Substitutions in an antibody Fv against an OB-fold protein

The target was an OB-fold nucleic acid binding domain-containing protein from a Deltaproteobacteria bacterium.

Target sequence: MARFRLKGKVVRFDKKSDKKLAMVVMKDSENQRHIPVWTPMFSDKVSLFEFLEAWENNTQVQVEGWLNIQPDGRIMLRAYRVDIESHFPHFVD

Starting Fv, each chain numbered sequentially: VH: EVQLLESGGGLVQPGGSLRLSCAASGFKYPDPRMSWVRQAPGKGLEWVSAISGDGDSTYYADSVKGRFTISRDNSKNTLYLQMNSLRAEDTAVYYCAKLSLYGPQSGFWGQGTLVTVSS VL: DIQMTQSPSSLSASVGDRVTITCRASQSIDELLNWYQQKPGKAPKLLIYAASNLRSGVPSRFSGSGSGTDFTLTISSLQPEDFATYYCQQSFDDPRTFGQGTKVEIK

Predicted structure:
Amino acid sequence: MARFRLKGKVVRFDKKSDKKLAMVVMKDSENQRHIPVWTPMFSDKVSLFEFLEAWENNTQVQVEGWLNIQPDGRIMLRAYRVDIESHFPHFVD
Amino acid sequence: EVQLLESGGGLVQPGGSLRLSCAASGFKYPDPRMSWVRQAPGKGLEWVSAISGDGDSTYYADSVKGRFTISRDNSKNTLYLQMNSLRAEDTAVYYCAKLSLYGPQSGFWGQGTLVTVSS
Amino acid sequence: DIQMTQSPSSLSASVGDRVTITCRASQSIDELLNWYQQKPGKAPKLLIYAASNLRSGVPSRFSGSGSGTDFTLTISSLQPEDFATYYCQQSFDDPRTFGQGTKVEIK
Repeated sequence: MARFRLKGKVVRFDKKSDKKLAMVVMKDSENQRHIPVWTPMFSDKVSLFEFLEAWENNTQVQVEGWLNIQPDGRIMLRAYRVDIESHFPHFVD
Repeated sequence: EVQLLESGGGLVQPGGSLRLSCAASGFKYPDPRMSWVRQAPGKGLEWVSAISGDGDSTYYADSVKGRFTISRDNSKNTLYLQMNSLRAEDTAVYYCAKLSLYGPQSGFWGQGTLVTVSS
Repeated sequence: DIQMTQSPSSLSASVGDRVTITCRASQSIDELLNWYQQKPGKAPKLLIYAASNLRSGVPSRFSGSGSGTDFTLTISSLQPEDFATYYCQQSFDDPRTFGQGTKVEIK
């Protein structure tokens, strides 16, 4: 299965409570293009919350995921890993 | 230490204009999403507006759309709210805030600045 | 817009009492619900983020629970400094709407 890696900032976050996936719009740091990326809403976690935190804090992220080919031939980017670049754990002492 | 300081409040006549400023410092991550929240005397909190970190995306409550404009100058770490066509119901203390979405780097508020719209 | 309904709007309690405040969202907001405390003349103070996470420096007598549409803030043993107005706020979508507030007063 083909994979992707993308660096950028979250500029829009579309969440719908009745869906298992949220759509995150990223602005690609190299090409300044708006790229939709899908992330699980409820099942696993860490990638959703890292997207939310990066969106709120305006921080750059690196996203890794799968290229999913839909039945109609469209390509869907589905994240399985998000890393907030250049920072440490977010706990306040 | 995070510090947010609003300024620019005052007494203004209906139909007038006022520009609020919020000086920000001490955030762990520069240029976060920011919001304006207001509170009329003796009333609850009302979200007014928000702006993305880069300033390109702006959001408004229906009660202020077309009259208020949020902006930011990241080189000065300053958030602005331009308020036009002011009405009596805009009378409130105005807070700038980094509202909590998720995580501990949220929930920071200034002390507020009072805007009074009266004849 | 997501409507947030708090209950009760006010209550009277004594020091040492257990206090429970509820908040209901008009649609599911997952766990994206915050609780604030506000004293007269002061800015709101974040107590709890993401439904159940206690902000650093907030006393452990405060706790939050809930997911979806129904949320609860609990103060296990009310202290004199806890007499204030409490607000829930959804952070699921813009506008980031607040509940109408719950005033906790001395009995």

All structures and binding outcomes described here were computed by a prediction model rather than measured.

1. With light-chain Asp30Trp and Phe92Trp, the predicted change in binding was a large increase. Asp30 had packed against target Phe42; Trp30 added Met41 and Ser17, hydrogen-bonding to the latter's backbone. Trp92 kept the backbone hydrogen bond to target Lys15 and spread from Lys15 and Met41 onto Lys16 and Ser17, while the light-chain Ser28 backbone also bonded to Ser17. The larger rings probably covered this patch better. This became the template.

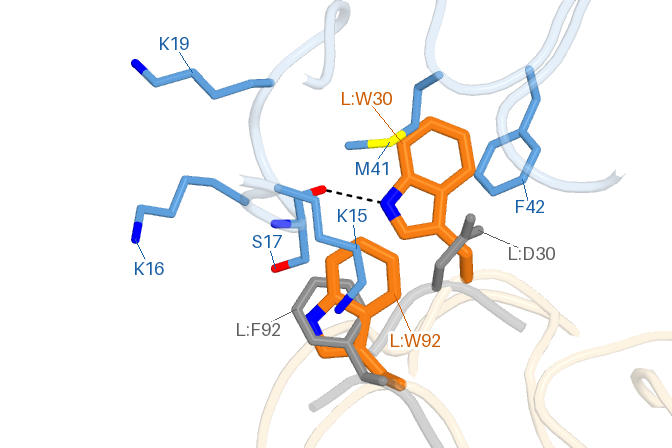
Light-chain Asp30Trp and Phe92Trp near target Lys15, Ser17 and Phe42, with old side chains gray, new ones orange and target residues blue. These views use one predicted model apiece and draw its polar contacts as dashes; a bond that most other predictions lack is treated as absent in the text.

2. Heavy-chain Leu101Phe and Tyr102Ile made for a worse predicted binder. Phe101 lost leucine's contact with target Trp55 and its backbone hydrogen bond to Glu56, while Ile102 kept target Phe49 and added Glu53. Light-chain Trp30 also left target Ser17. The template stood.

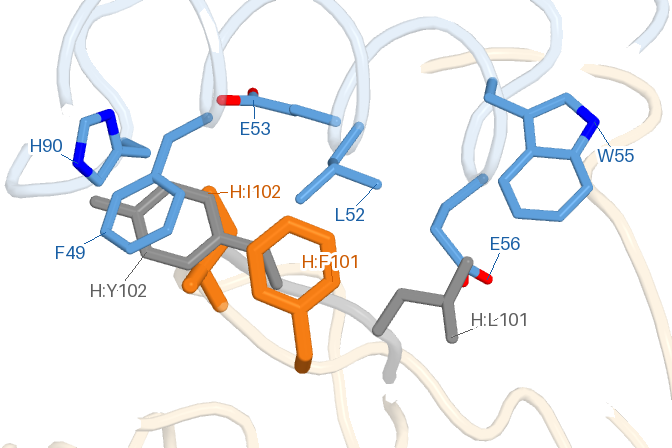
Heavy-chain Leu101Phe and Tyr102Ile near target Phe49, Leu52 and Glu56.

3. For the variant with heavy-chain Asp54Asn and Leu101Tyr and light-chain Leu32Arg and Arg96Gly, modelled binding strength shrank sharply. Tyr101 kept the backbone bond but no longer lay against target Leu52, Trp55 and Glu56, and Arg32 put a charge against target Phe49. Both plausibly suited that largely hydrophobic helix poorly. The other two positions had little contact to lose.

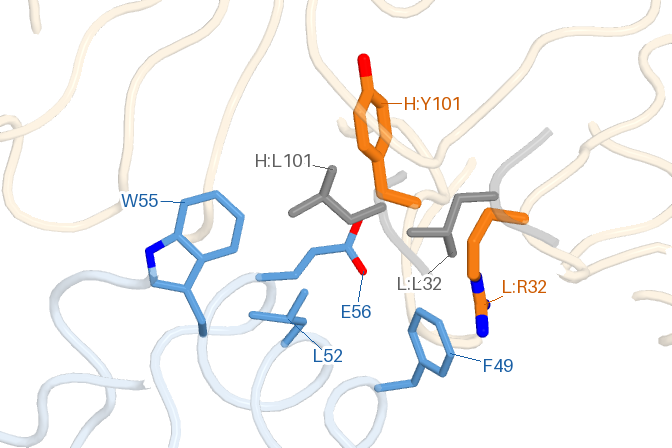
Heavy-chain Leu101Tyr and light-chain Leu32Arg near target Phe49, Leu52 and Trp55.

4. The thing to know about heavy-chain Tyr29Ile and Asp54Ser was that they greatly weakened the predicted interaction. Tyr29 had covered target Asn57, Thr59 and Ser86; isoleucine reached only Asn57, suggesting that a flat ring fitted better. Ser54, like aspartate, merely grazed target Asn58. The light-chain hydrogen bonds to target Ser17 also disappeared.

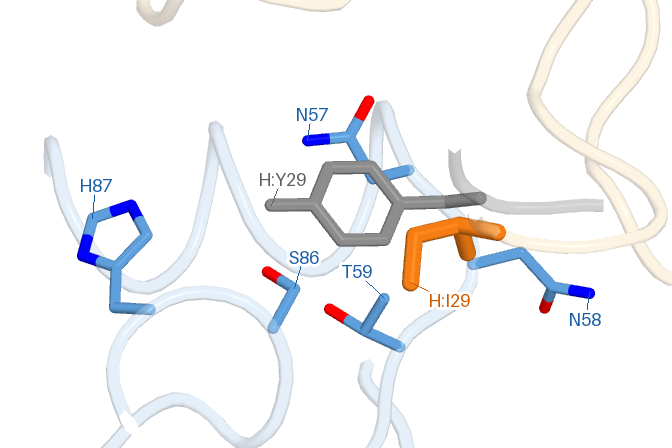
Heavy-chain Tyr29Ile near target Asn57, Thr59 and Ser86.

5. Heavy-chain Tyr102Leu with light-chain Trp92Tyr greatly decreased the binder's computed affinity. Leu102 still met target Phe49, but Tyr92 held only target Lys15, giving up Lys16, Ser17 and Met41. The smaller ring apparently could not span the patch, and a new salt bridge from heavy-chain Asp56 to target Lys27 did not compensate.

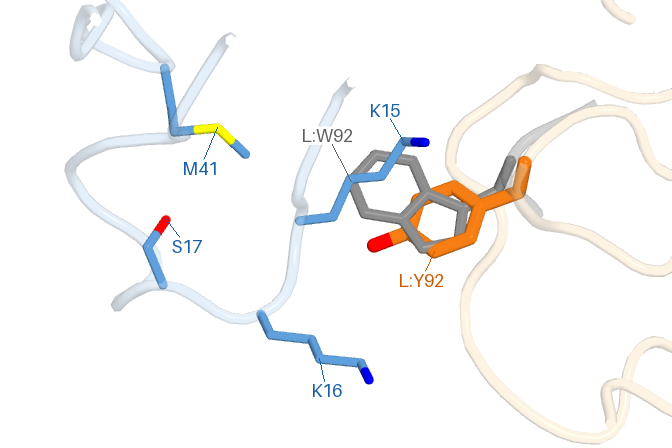
Light-chain Trp92Tyr near target Lys15, Lys16, Ser17 and Met41.

6. With heavy-chain Tyr29Arg and Leu101Val, the predicted change in binding was a large decrease. Arg29 kept target Thr59 but traded Asn57 and Ser86 for Phe88. Val101 retained target Leu52 and Glu56 without the Trp55 contact or backbone bond. The light-chain bonds to target Ser17 went too, and neither substitution could be blamed alone.

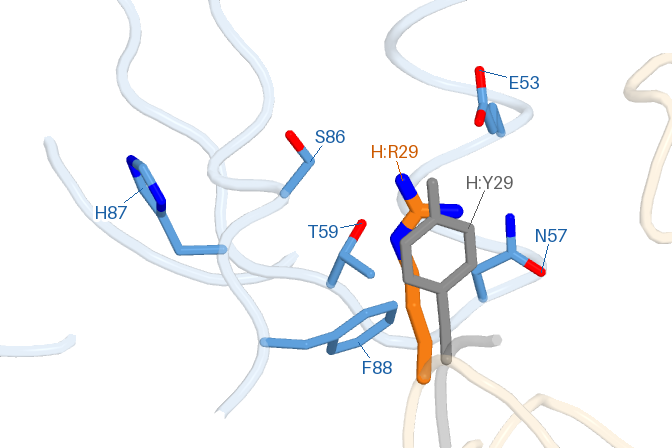
Heavy-chain Tyr29Arg near target Asn57, Thr59 and Phe88.

7. Heavy-chain Tyr29Ser, Pro32Ser and Arg33Met with light-chain Trp92Asn made for a far worse predicted binder, which could not be reliably placed on the target. In the template, Arg33 had rested on target Trp55 and Glu56, and the two aromatics had covered separate patches. Changing all three probably removed too much support.

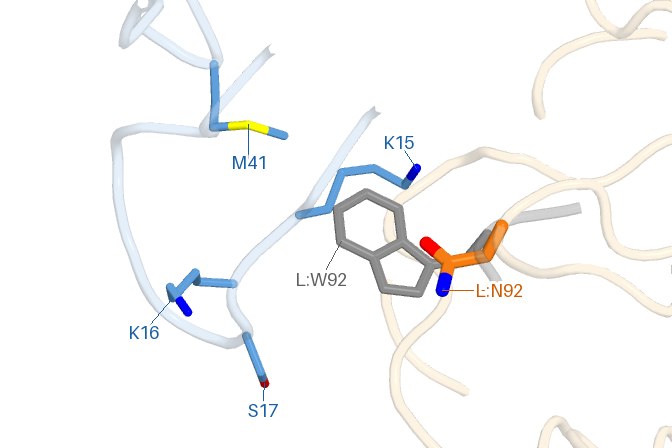
Light-chain Trp92Asn with target Lys15, Ser17 and Met41.

8. For the heavy-chain Asp54Trp and Leu101Ala variant, expected binding strength shrank. Trp54 found new packing against target Lys9 and Lys27, but Ala101, presumably too short, had no lasting hold on the target. The bond from the heavy-chain Asp31 backbone to target Asn58 was also lost.

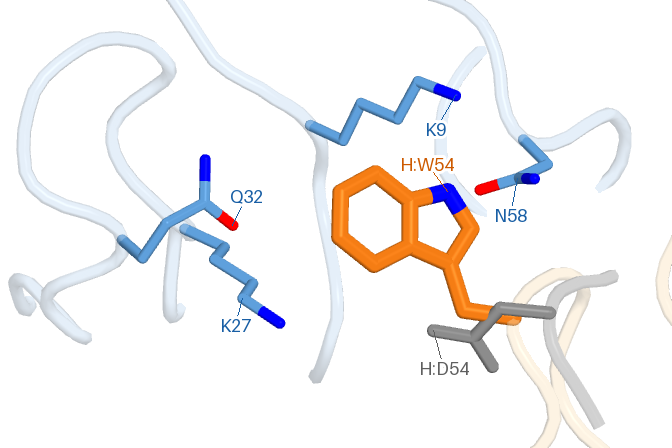
Heavy-chain Asp54Trp near target Lys9, Lys27 and Asn58.

9. Heavy-chain Pro32Ser and Gln105Asn greatly weakened the modelled interaction, leaving the binding mode uncertain. Both original residues had only brushed the target around Asn57, so contacts did not explain this. Proline may have been holding the first heavy-chain binding loop in shape.

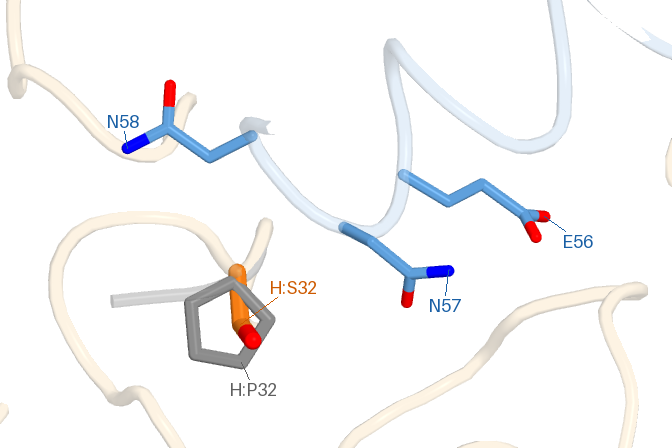
Heavy-chain Pro32Ser, laid onto the template's pose, near target Glu56, Asn57 and Asn58.

10. Heavy-chain Arg33Val, Gly53Thr and Leu101Lys with light-chain Trp30Phe sharply decreased predicted affinity, and no dependable complex emerged. Lysine may have been unwelcome where leucine had met target Leu52 and Trp55, and phenylalanine lacked the ring NH to bond with the target Ser17 backbone.

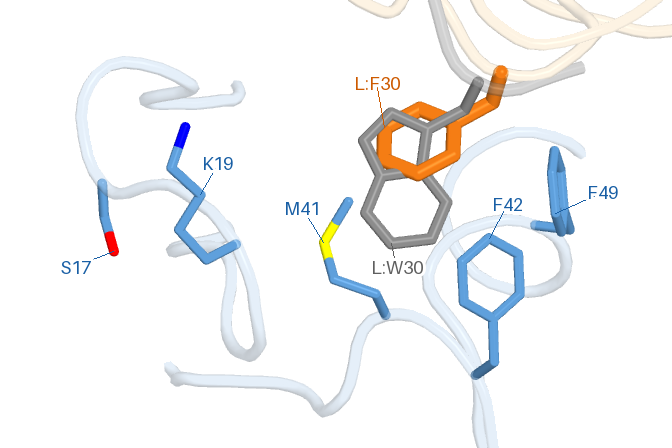
Light-chain Trp30Phe with target Ser17, Met41 and Phe42.

11. With heavy-chain Lys98Asn and light-chain Ser28Tyr, computed binding fell steeply and the Fv's placement was uncertain. Lys98 had hydrogen-bonded to target Asn57, probably beyond an asparagine's reach. Ser28 had bonded to target Ser17 through its backbone, making the tyrosine's effect harder to judge.

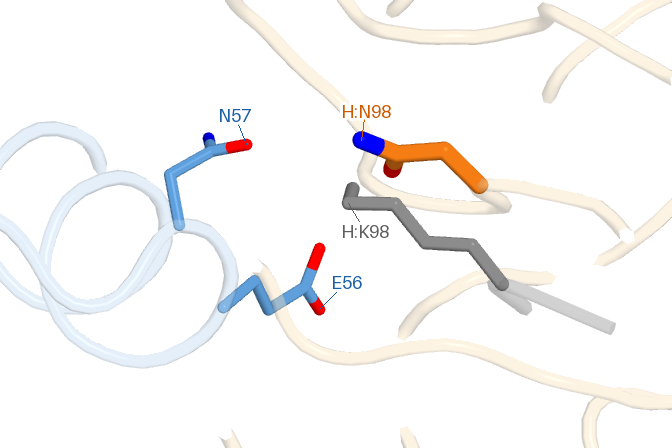
Heavy-chain Lys98Asn with target Glu56 and Asn57.

12. Against the target, heavy-chain Lys98Arg and Ser100Asp made for a far worse predicted binder, with no trustworthy arrangement to inspect. Arginine kept the charge but perhaps not the geometry for bonding to target Asn57, and Asp100 may have been repelled by target Glu56, which serine had lightly touched.

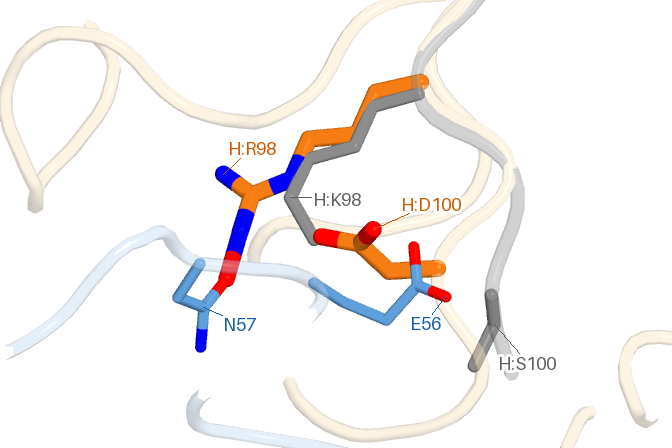
Heavy-chain Lys98Arg and Ser100Asp with target Glu56 and Asn57.

13. For the variant with heavy-chain Pro30Asn, Arg33Ala and Tyr102Leu and light-chain Trp30Tyr, predicted binding strength shrank. Ala33 preserved the packing against target Trp55 and Glu56 and the main-chain bond to Glu56, Leu102 kept target Phe49, and the Asn30 backbone gained a bond to target Asn58. Light-chain Tyr30 held target Ser17 and Phe42 but missed Met41, one possible cause.

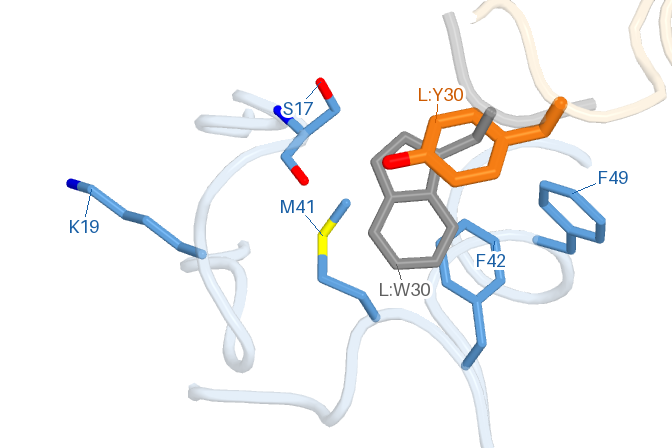
Light-chain Trp30Tyr near target Ser17, Met41 and Phe42.

14. Heavy-chain Tyr29Ile, Leu101Thr and Tyr102Gly with light-chain Arg96Asp severely weakened the predicted interaction, and the new contacts could not be read with confidence. Glycine removed a side chain that had met target Phe49, and threonine made the partner of target Leu52 more polar, both likely costs along that helix.

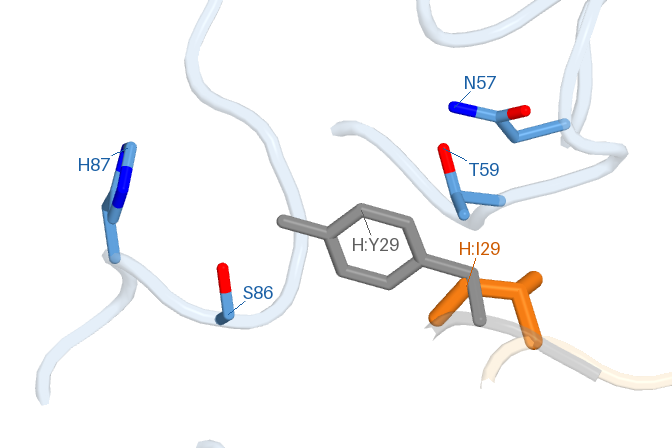
Heavy-chain Tyr29Ile with target Asn57, Thr59 and Ser86.

15. Heavy-chain Ser100Ile and Leu101Asp with light-chain Ser28Arg and Leu32Tyr greatly decreased modelled affinity, giving no reliable binding mode. Aspartate in leucine's place would have faced hydrophobic target Leu52 and acidic Glu56, probably a poor match for both. The template was still the design from step 1.

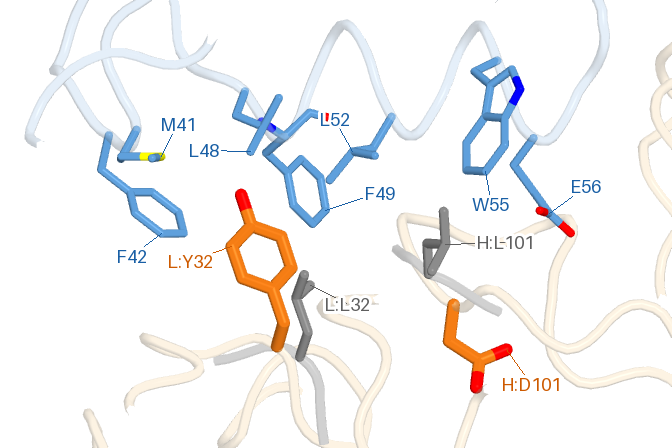
Light-chain Leu32Tyr and heavy-chain Leu101Asp with target Phe49, Leu52 and Glu56.

16. With heavy-chain Tyr29His, Asp31Asn, Ser52Asn and Leu101Val, the predicted change in binding was an increase. His29 kept target Asn57 and Thr59, Asn31 kept the backbone bond to target Asn58, and Val101 retained only its packing against target Leu52 and Glu56. Where Ser52 had made no stable contact, the longer Asn52 hydrogen-bonded to target Trp55 and the Val11 backbone. Nearby, heavy-chain Asp54 gained salt bridges to target Lys9 and Lys27 and a bond to Asn58. This polar network plausibly explained the gain, although no substitution was tested alone. All four entered the template.

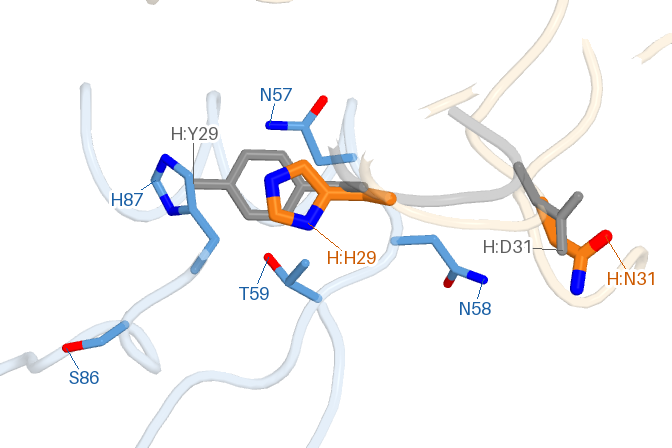
Heavy-chain Tyr29His and Asp31Asn near target Asn57, Asn58 and Thr59.

17. Heavy-chain Gln105Asn and light-chain Ser28Arg made for an essentially unchanged predicted binder. Asn105 stayed at the fringe near target Asn57, and Arg28 turned a glancing contact with target Ser17 into packing. Neither was kept, but this tolerance pointed toward Pro32Ser as the likelier problem in step 9.

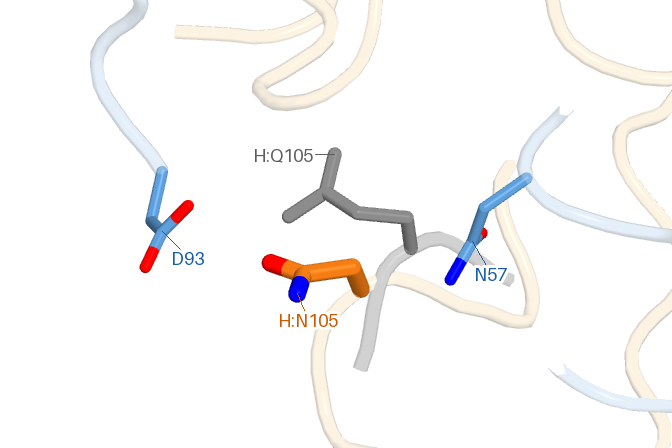
Heavy-chain Gln105Asn near target Asn57 and Asp93.

18. For the heavy-chain Ser57Gly and light-chain Arg96Lys variant, predicted binding strength persisted at about the template's level. Ser57 had only skimmed target Val11, and Arg96 target Trp55, so losing those contacts apparently cost little. Neither substitution was carried forward.

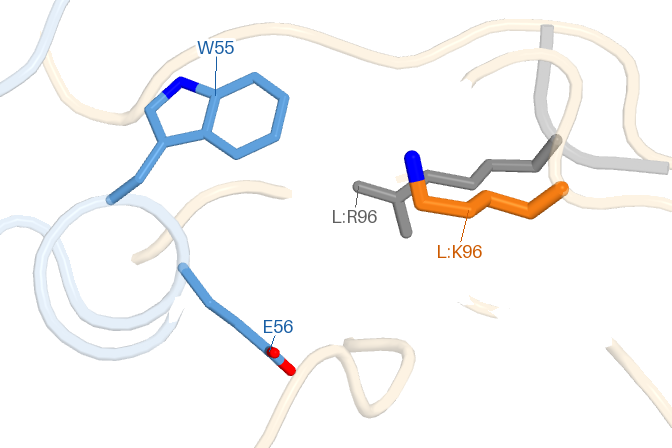
Light-chain Arg96Lys near target Trp55 and Glu56.

The best design came from step 16, combining light-chain Asp30Trp and Phe92Trp with heavy-chain Tyr29His, Asp31Asn, Ser52Asn and Leu101Val. It was predicted to bind far better than the starting Fv.

Final sequence: VH: EVQLLESGGGLVQPGGSLRLSCAASGFKHPNPRMSWVRQAPGKGLEWVSAINGDGDSTYYADSVKGRFTISRDNSKNTLYLQMNSLRAEDTAVYYCAKLSVYGPQSGFWGQGTLVTVSS VL: DIQMTQSPSSLSASVGDRVTITCRASQSIWELLNWYQQKPGKAPKLLIYAASNLRSGVPSRFSGSGSGTDFTLTISSLQPEDFATYYCQQSWDDPRTFGQGTKVEIK

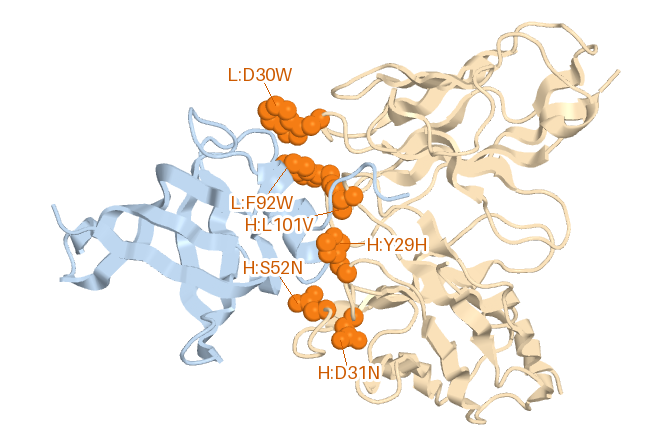
The final complex, with the target pale blue, the binder pale orange and side chains differing from the start as orange spheres.

The predictions favored tryptophans at light-chain 30 and 92, which ended up against target Phe42 and Phe49 and across the target's Lys15 to Ser17 loop, Met41 and Leu48, respectively. Along the target's helix, they favored a medium aliphatic residue, leucine or valine, at heavy-chain 101, with Tyr102 beside it. The remainder was largely polar: heavy-chain Asn52 bonding to target Val11 and Trp55, acidic heavy-chain Asp54 and Asp56 facing target lysines, heavy-chain Arg33 on target Trp55 and Glu56, and heavy-chain Lys98 and a histidine or tyrosine at 29 meeting target Asn57.

Because substitutions always came in groups, the things to avoid were inferences: smaller residues replacing either tryptophan; aromatic, charged or tiny residues at heavy-chain 101; nonaromatic residues at heavy-chain 29; and replacement of heavy-chain Pro32, Arg33 or Lys98.